# Designing a minibinder against PrgE

The target is PrgE, a protein from Enterococcaceae annotated as a type III secretion system protein.

Target sequence: MKYTRPLQREEIKNEFSIGSHPATIKKVKNMFSKNTGAPMFRMLVTGENEEEATHYLVFGNSYTESNVNFLLASIEDNGVDIPDIDFGFNPETLNFLKGKAVYIEIKETEYNGSKQNSIDKFLNLKEFEESDTSTEDSSVYDGWED

Starting binder sequence: SEEEEIKRFIRRELIMMYGELIPLENVLENKEDSEGEEVQELMEEVFELKAFVYNLKQGIDQNEDIEELIVELNNIKKDLRKLKEEVEEL

Co-folded model of the target and the binder:
């Protein structure tokens, strides 16, 4: 994607709230890291209420297979038969991921007053159902502080 | 265990580095000359480092080789330090 200077600030789309969400991989673009040459997929993940999050899938390291498998498990649990293809940095994988439903967990990162919500992990159905009920909330009391 | 303590240290460092990237992103977004190729390249570096931090953090839970985790951590720290200097020079 080419950079185009904004003429005015567009209203920011909804950030995902902290917690688990159903979501969709709306766009996937292949790219290479300018610093390291590492192959990556830049993914636009969208929610049911127009939430957006950008997530990167990095290839070529010892963690790649595990990270891809967690993503695929989330897709499979959304009712997709996982094809017998070579999942990696290639067009077949990129095209497969486009449009796929996933479950995500969102967490807040805060540093020196700067905050950002981001995708912490992709969830299988069991993990999603356990987090979605939110019946164990005793450790979070943000709403009652003075 | 000693291994679990090292993994806990690496995780803490990664969380801190992810946090350090947030204000860098904010600074770059607020530059008046966003048409500059230099600002675009630095913003891409921020996103790349976020990606590496995230992927390494997930790799800790998969019980990967500790020596490899430490090498990757140090590489990310080096790149983050360089990025900070480059942003400051704008």
């Amino acid at each position: 994607m080419k950079y185009t200077r904004p003429l005015q600030r567009e209203e920011i789309k909804n950030e995902f709230s902290i917690g688990s969400h159903p979501a969709t991989i709306k766009k996937v673009k292949n790219m290479f890291s300018k610093n390291t040459g590492a192959p990556m997929f830049r993914m636009l993940v969208t929610g049911e209420n127009e939430e957006e999050a950008t997530h990167y899938l990095v290839f070529g390291n010892s963690y790649t297979e595990s990270n891809v498998n967690f993503l695929l498990a989330s897709i499979e649990d959304n009712g997709v038969d996982i094809p017998d293809i070579d999942f990696g940095f290639n067009p077949e994988t990129l095209n497969f991921l486009k449009g796929k439903a996933v479950y995500i967990e969102i967490k807040e990162t805060e540093y020196n007053g700067s905050k950002q919500n981001s995708i912490d992990k992709f969830l299988n159905l069991k993990e999603f159902e356990e987090s979605d009920t939110s019946t164990e909330d005793s450790s979070v009391y943000d709403g009652w502080e003075d | 265990s000693e291994e679990e303590e090292i993994k806990r240290f690496i995780r803490r460092e990664l969380i801190m580095m992810y946090g350090e990237l947030i204000p860098l992103e904010n600074v770059l977004e607020n530059k008046e000359d966003s048409e500059g190729e230099e600002v675009q390249e630095l913003m891409e570096e921020v996103f790349e480092l976020k990606a590496f931090v995230y992927n390494l953090k997930q790799g800790i839970d998969q019980n990967e080789d500790i020596e490899e985790l430490i090498v990757e951590l140090n590489n990310i720290k080096k790149d983050l330090r360089k990025l900070k200097e480059e942003v400051e020079e704008l």

All structures and effects described here come from computer prediction, not measurement, and real binding may differ.

1. The first step made the replacements E41Q/K50H in the binder's second helix. The starting design had no reliable placement on PrgE, so neither old residue had known partners. The variant was predicted to bind more weakly. It also lacked a reliable placement, leaving no contacts to explain the decline.

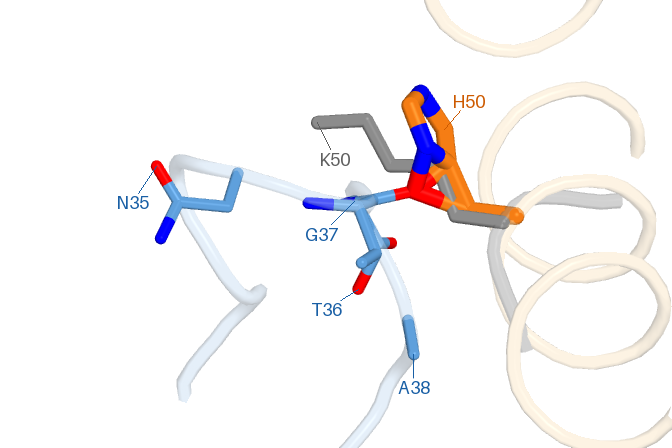
K50H near target Asn35, Thr36 and Ala38, with the old binder overlaid on the new pose (old side chain gray, new orange, target blue). Throughout, dashed lines are the polar contacts of just the one model drawn; the discussion ignores those that don't recur across predictions.

2. K57N/L69F changed the second and third helices, again at residues with no assignable contacts. Binding was predicted to be weaker than for the start. The binder's position remained uncertain, and the cause with it.

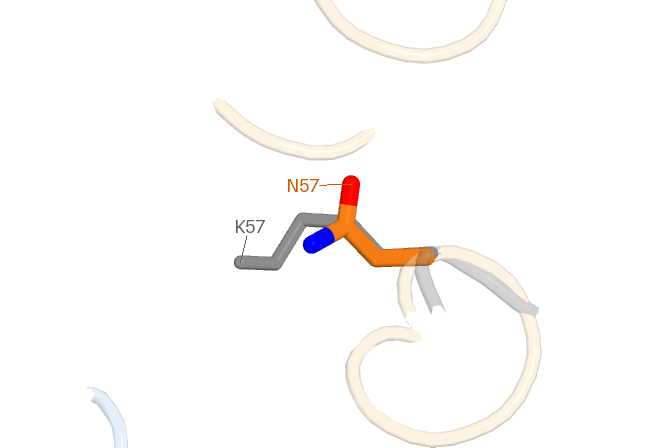
K57N, with the old binder overlaid on the new pose and no target residue close enough to draw.

3. D33Y/Q62K put an aromatic ring in a binder loop and a positive charge in the second helix, where no partners were known. This design was predicted to bind more weakly, and no trustworthy interface emerged.

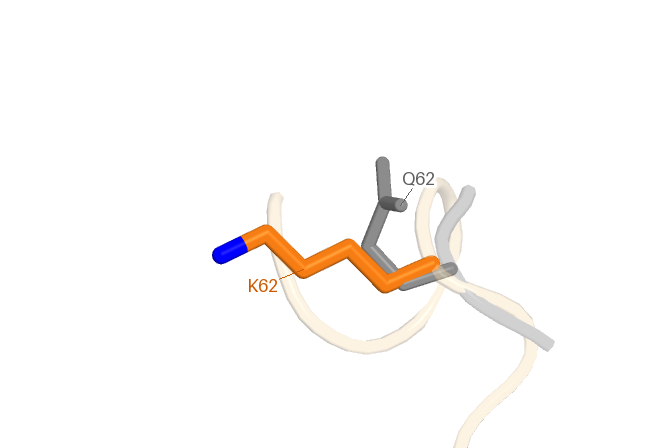
Q62K, with the old binder overlaid on the new pose and no target residue within drawing range.

4. Y18N/K57N shortened side chains in the first and second helices, whose contacts were also unknown. Predicted binding weakened, with no dependable pose to show why. The starting design remained the current lead.

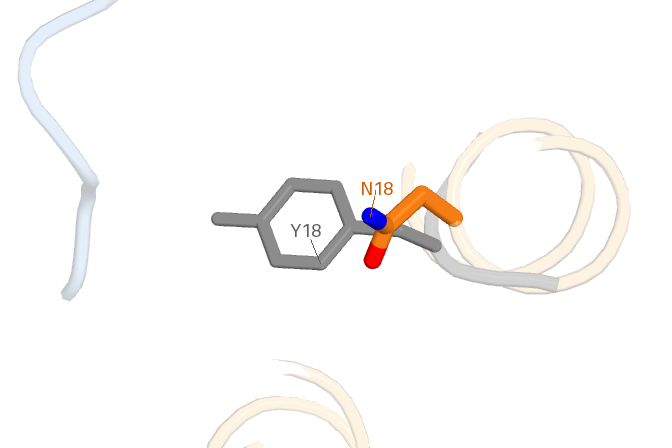
Y18N, with the old binder overlaid on the new pose and no target residue near enough to show.

5. E20M/Q58A exchanged polar residues of the first and second helices, neither with known partners, for nonpolar ones. The variant was predicted to bind more tightly and became the current lead. A defined interface appeared: binder Met20 lay against target Tyr111, and binder Ala58 grazed target Asn67. Methionine probably suits an aromatic face better than charged glutamate does, although neither replacement was tried alone.

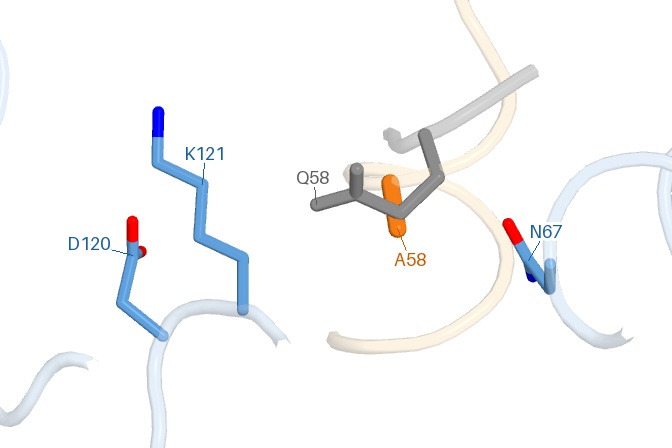
Q58A with target Asn67, Asp120 and Lys121.

6. Next came F52Y/E68R. Binder Phe52, in the second helix, had rested on target Ser33, Thr36, Ala38 and Val58, while Glu68, in the third, hydrogen-bonded to target Ser62. Much weaker binding was predicted, and the pose became unreliable. Tyrosine's hydroxyl may have crowded a snug patch, or the charge reversal may have been disruptive.

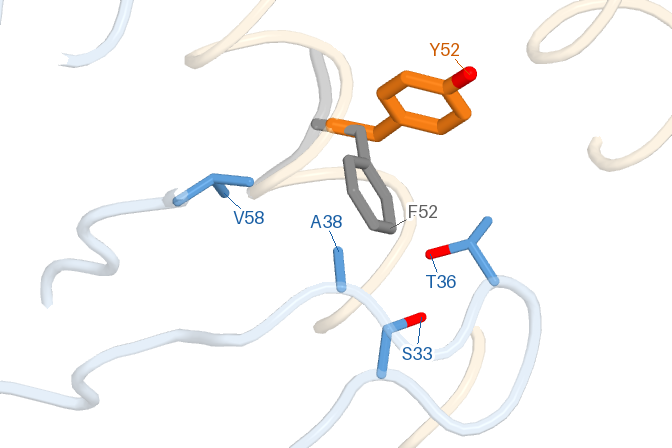
F52Y overlaid on the earlier design's pose, with target Ser33, Thr36, Ala38 and Val58.

7. P23E/E45D replaced a first-helix proline that leaned on target Tyr111 and a second-helix glutamate that brushed target Asn35. This pair was predicted to bind far more tightly, and both replacements were carried forward. Binder Glu23 kept the Tyr111 contact, and also packed against and hydrogen-bonded to target Asn112. Binder Asp45 formed a salt bridge with target Lys34 and a hydrogen bond with Asn35. These bonds to two target loops plausibly outweighed those lost elsewhere, to target Gln116 and Asn67.

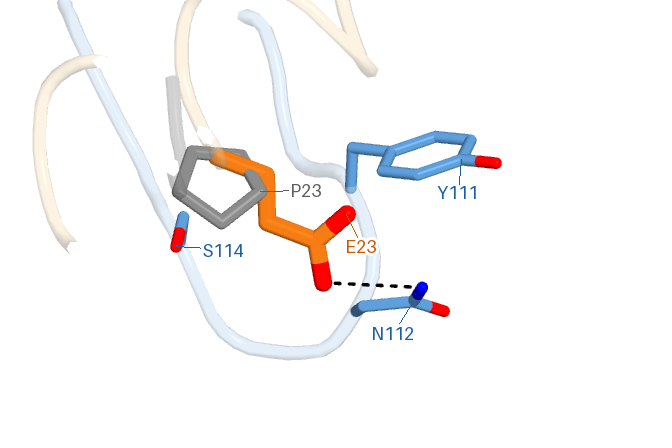
P23E with target Tyr111, Asn112 and Ser114.

8. E23D/E25S shortened two first-helix glutamates: Glu23, which met target Tyr111 and Asn112, and Glu25, which hydrogen-bonded to target Gln116. Against the current lead, the variant was predicted to bind much more weakly. Binder Asp23 still touched Tyr111 but bonded to target Ser114 instead of Asn112, and Ser25 made no lasting contact. Reach probably mattered at one or both positions.

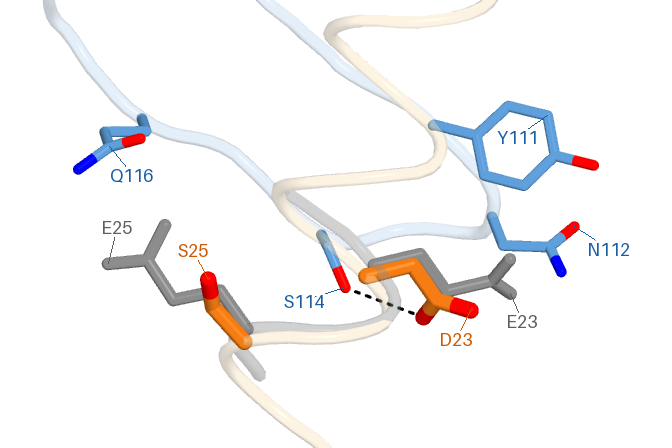
E23D/E25S with target Tyr111, Asn112, Ser114 and Gln116.

9. A58V/D79A altered two light contacts, from the second helix to target Asn67 and from the third to target Thr36. Predicted binding fell sharply. Binder Val58 pressed more fully on Asn67, and Ala79 lost touch with the target. Elsewhere, binder Asp45 lost its bond to target Asn35, and binder Asn55 its bond to the backbone of target Tyr56. The bulkier valine may have nudged the helix out of place.

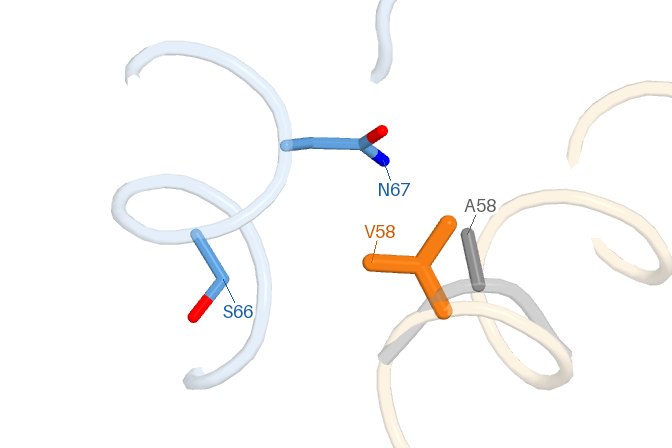
A58V with target Ser66 and Asn67.

10. E23K/F52I reversed the charge facing target Tyr111 and Asn112 and removed the ring lying on target Ser33, Thr36, Ala38 and Val58. The design was predicted to bind far more weakly and had no dependable pose. Branched isoleucine may cover that patch poorly, and lysine cannot accept a hydrogen bond as glutamate can.

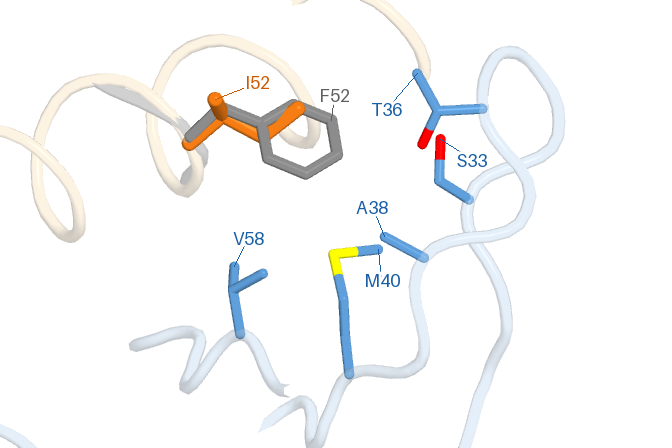
F52I overlaid on the earlier design's pose, with target Ser33, Thr36, Ala38, Met40 and Val58.

11. In Y18K/L56V, the outgoing residues had packed against target Thr109 from the first helix and target Tyr63 from the second. Considerably weaker binding was predicted. Binder Lys18 kept the packing and added hydrogen bonds to target Thr109 and Ser118, but Val56 hardly reached Tyr63, and binder Asn55 again lost its bond to the target's Tyr56 backbone. The new polar bonds apparently could not offset these losses.

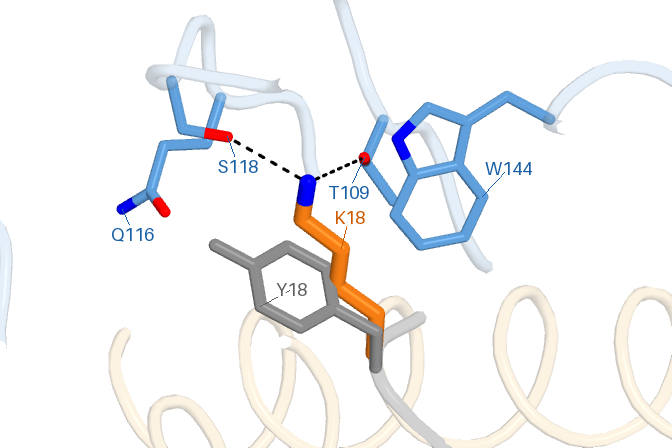
Y18K with target Thr109, Gln116, Ser118 and Trp144.

12. L14E/E68D changed a first-helix leucine with no lasting target contact and the glutamate bonded to the side chain and backbone of target Ser62. The variant was predicted to bind much more weakly. Neither new residue held on to the target, and binder Asn55 lost its bonds to the backbone of target Tyr56 and Val58. Leu14 may support the binder's own fold, a role that a charged residue would fill badly.

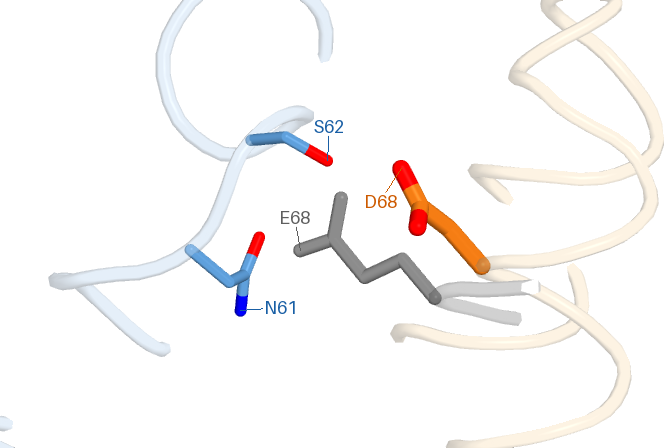
E68D with target Asn61 and Ser62.

13. L14G/E68M revisited the same residues, one away from the target and one bonded to target Ser62. Predicted binding was again far weaker, and this time the pose was uncertain. Glycine tends to destabilize helices, which would fit a structural role for Leu14, though methionine's share is unknown.

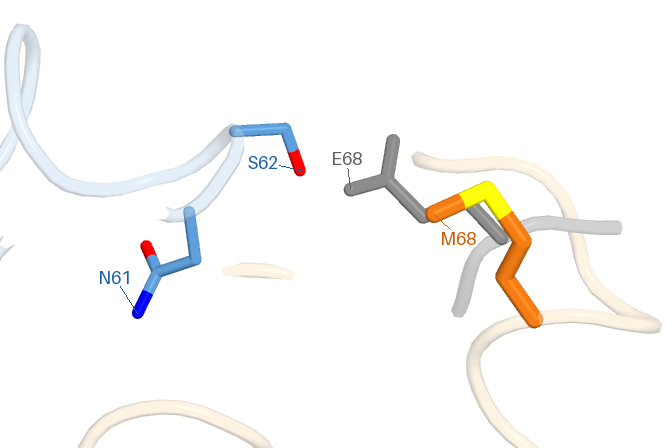
E68M with target Asn61 and Ser62.

14. E25D/E41D kept both charges on shorter side chains. Binder Glu25 had bonded to target Gln116, and Glu41, through its backbone, to target Lys34. The pair was predicted to bind far more weakly, with no reliable placement. Aspartate may fall short of Gln116, and it generally favors helices less than glutamate.

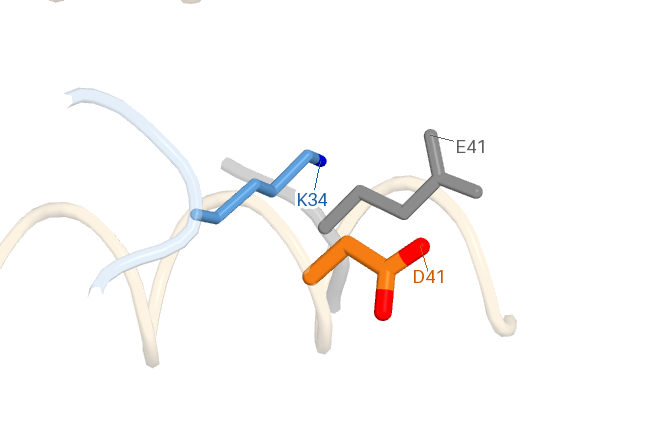
E41D with target Lys34.

15. I15R/K57Q replaced a first-helix isoleucine without steady target contact and a second-helix lysine that formed a salt bridge with target Asp120. Binding was predicted to weaken greatly, and the pose became doubtful. Neutral glutamine cannot keep that bridge, and arginine may have disturbed the binder's own packing.

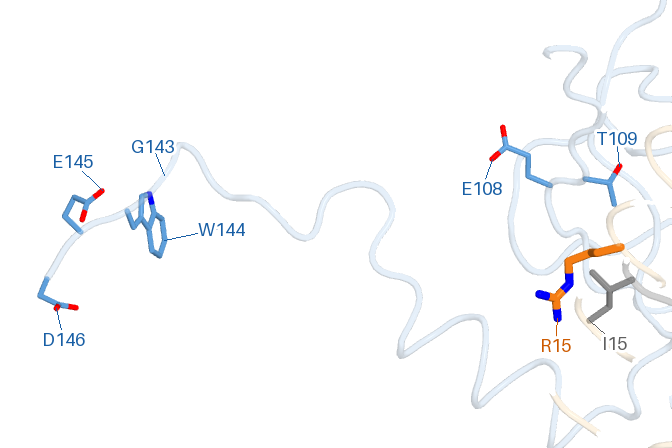
I15R with target Glu108, Thr109, Trp144, Glu145 and Asp146.

16. Y54S/E68P removed a second-helix tyrosine that lay on target His55 and Asp120 and bonded to the latter's backbone, along with the glutamate bonded to target Ser62. The variant was predicted to bind more tightly and became the current lead. Binder Ser54 and Pro68 only skimmed His55 and Ser62, respectively. However, binder Tyr18 gained packing on target Ser118, and binder Asn63 bonded to the Ser62 backbone. The local contacts do not explain the gain; perhaps the smaller side chains let the binder settle better. Glu68's bonds were dispensable here, which casts more suspicion on the Leu14 replacements in steps 12 and 13.

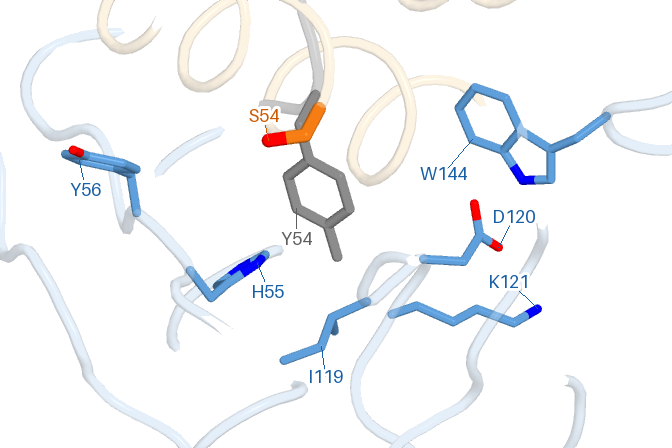
Y54S with target His55, Tyr56, Asp120 and Trp144.

17. F47G/E64F changed a second-helix phenylalanine resting on target Tyr56 and a loop glutamate with no persistent contact. Far weaker binding was predicted, and no trustworthy pose remained. Glycine probably cost both aromatic packing and helix stability, though the loop replacement may have contributed.

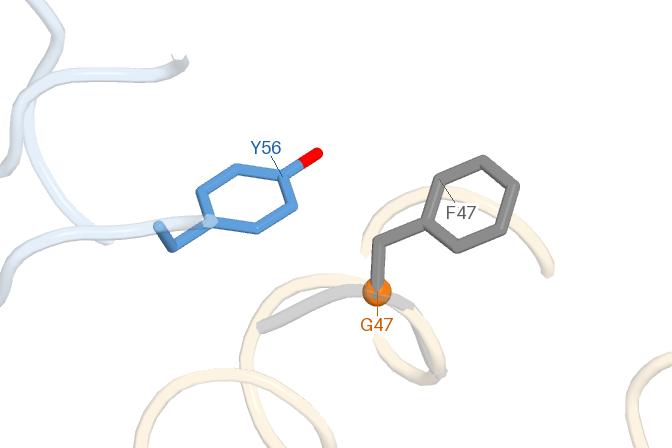
F47G overlaid on the earlier design's pose, with target Tyr56.

The best design came from step 16 and carried E20M/P23E/E45D/Y54S/Q58A/E68P. It was predicted to bind far more tightly than the start, through a confidently modelled interface.

Final binder sequence: SEEEEIKRFIRRELIMMYGMLIELENVLENKEDSEGEEVQELMEDVFELKAFVSNLKAGIDQNEDIEPLIVELNNIKKDLRKLKEEVEEL

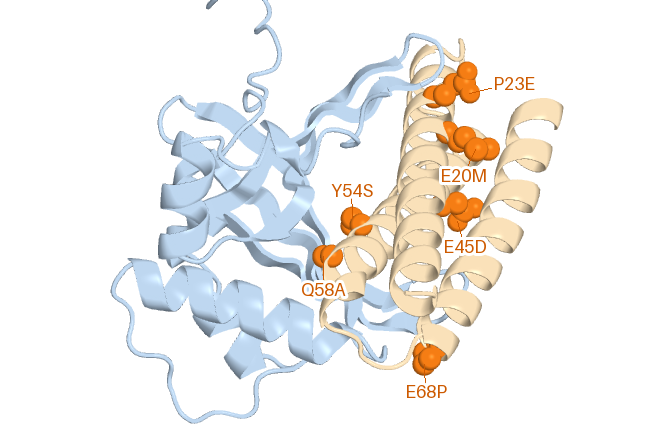
The final complex, with the target pale blue, the binder pale orange and side chains that differ from the start as orange spheres.

Because replacements came in pairs, advice on single positions remains an inference. Along the binder's first helix, the predictions favor Tyr18 and Ile22 packing around target Thr109, Met20 on target Tyr111, and glutamates at 23 and 25, long enough to reach target Asn112 and Gln116.

Along the second helix, they favor nonpolar packing: Phe47 and Ala51 on target Tyr56, Phe52 on target Thr36, Ala38 and Val58, and Leu56 on target Tyr63. Polar side chains complete the fit, with Asp45 and Glu48 at the target's Ser33 to Asn35 stretch, Asn55 bonding to the backbone of target Tyr56 and Val58, and Lys57 pairing with target Asp120. From the third helix, Glu72 bonds to target Tyr63.

Small side chains appear to suit binder positions 54 and 58, and proline is accepted at 68. The predictions argue against shortening the first-helix glutamates, replacing Phe47 or Phe52, neutralizing Lys57, or putting charge or glycine in place of the nonpolar residues at 14 and 15.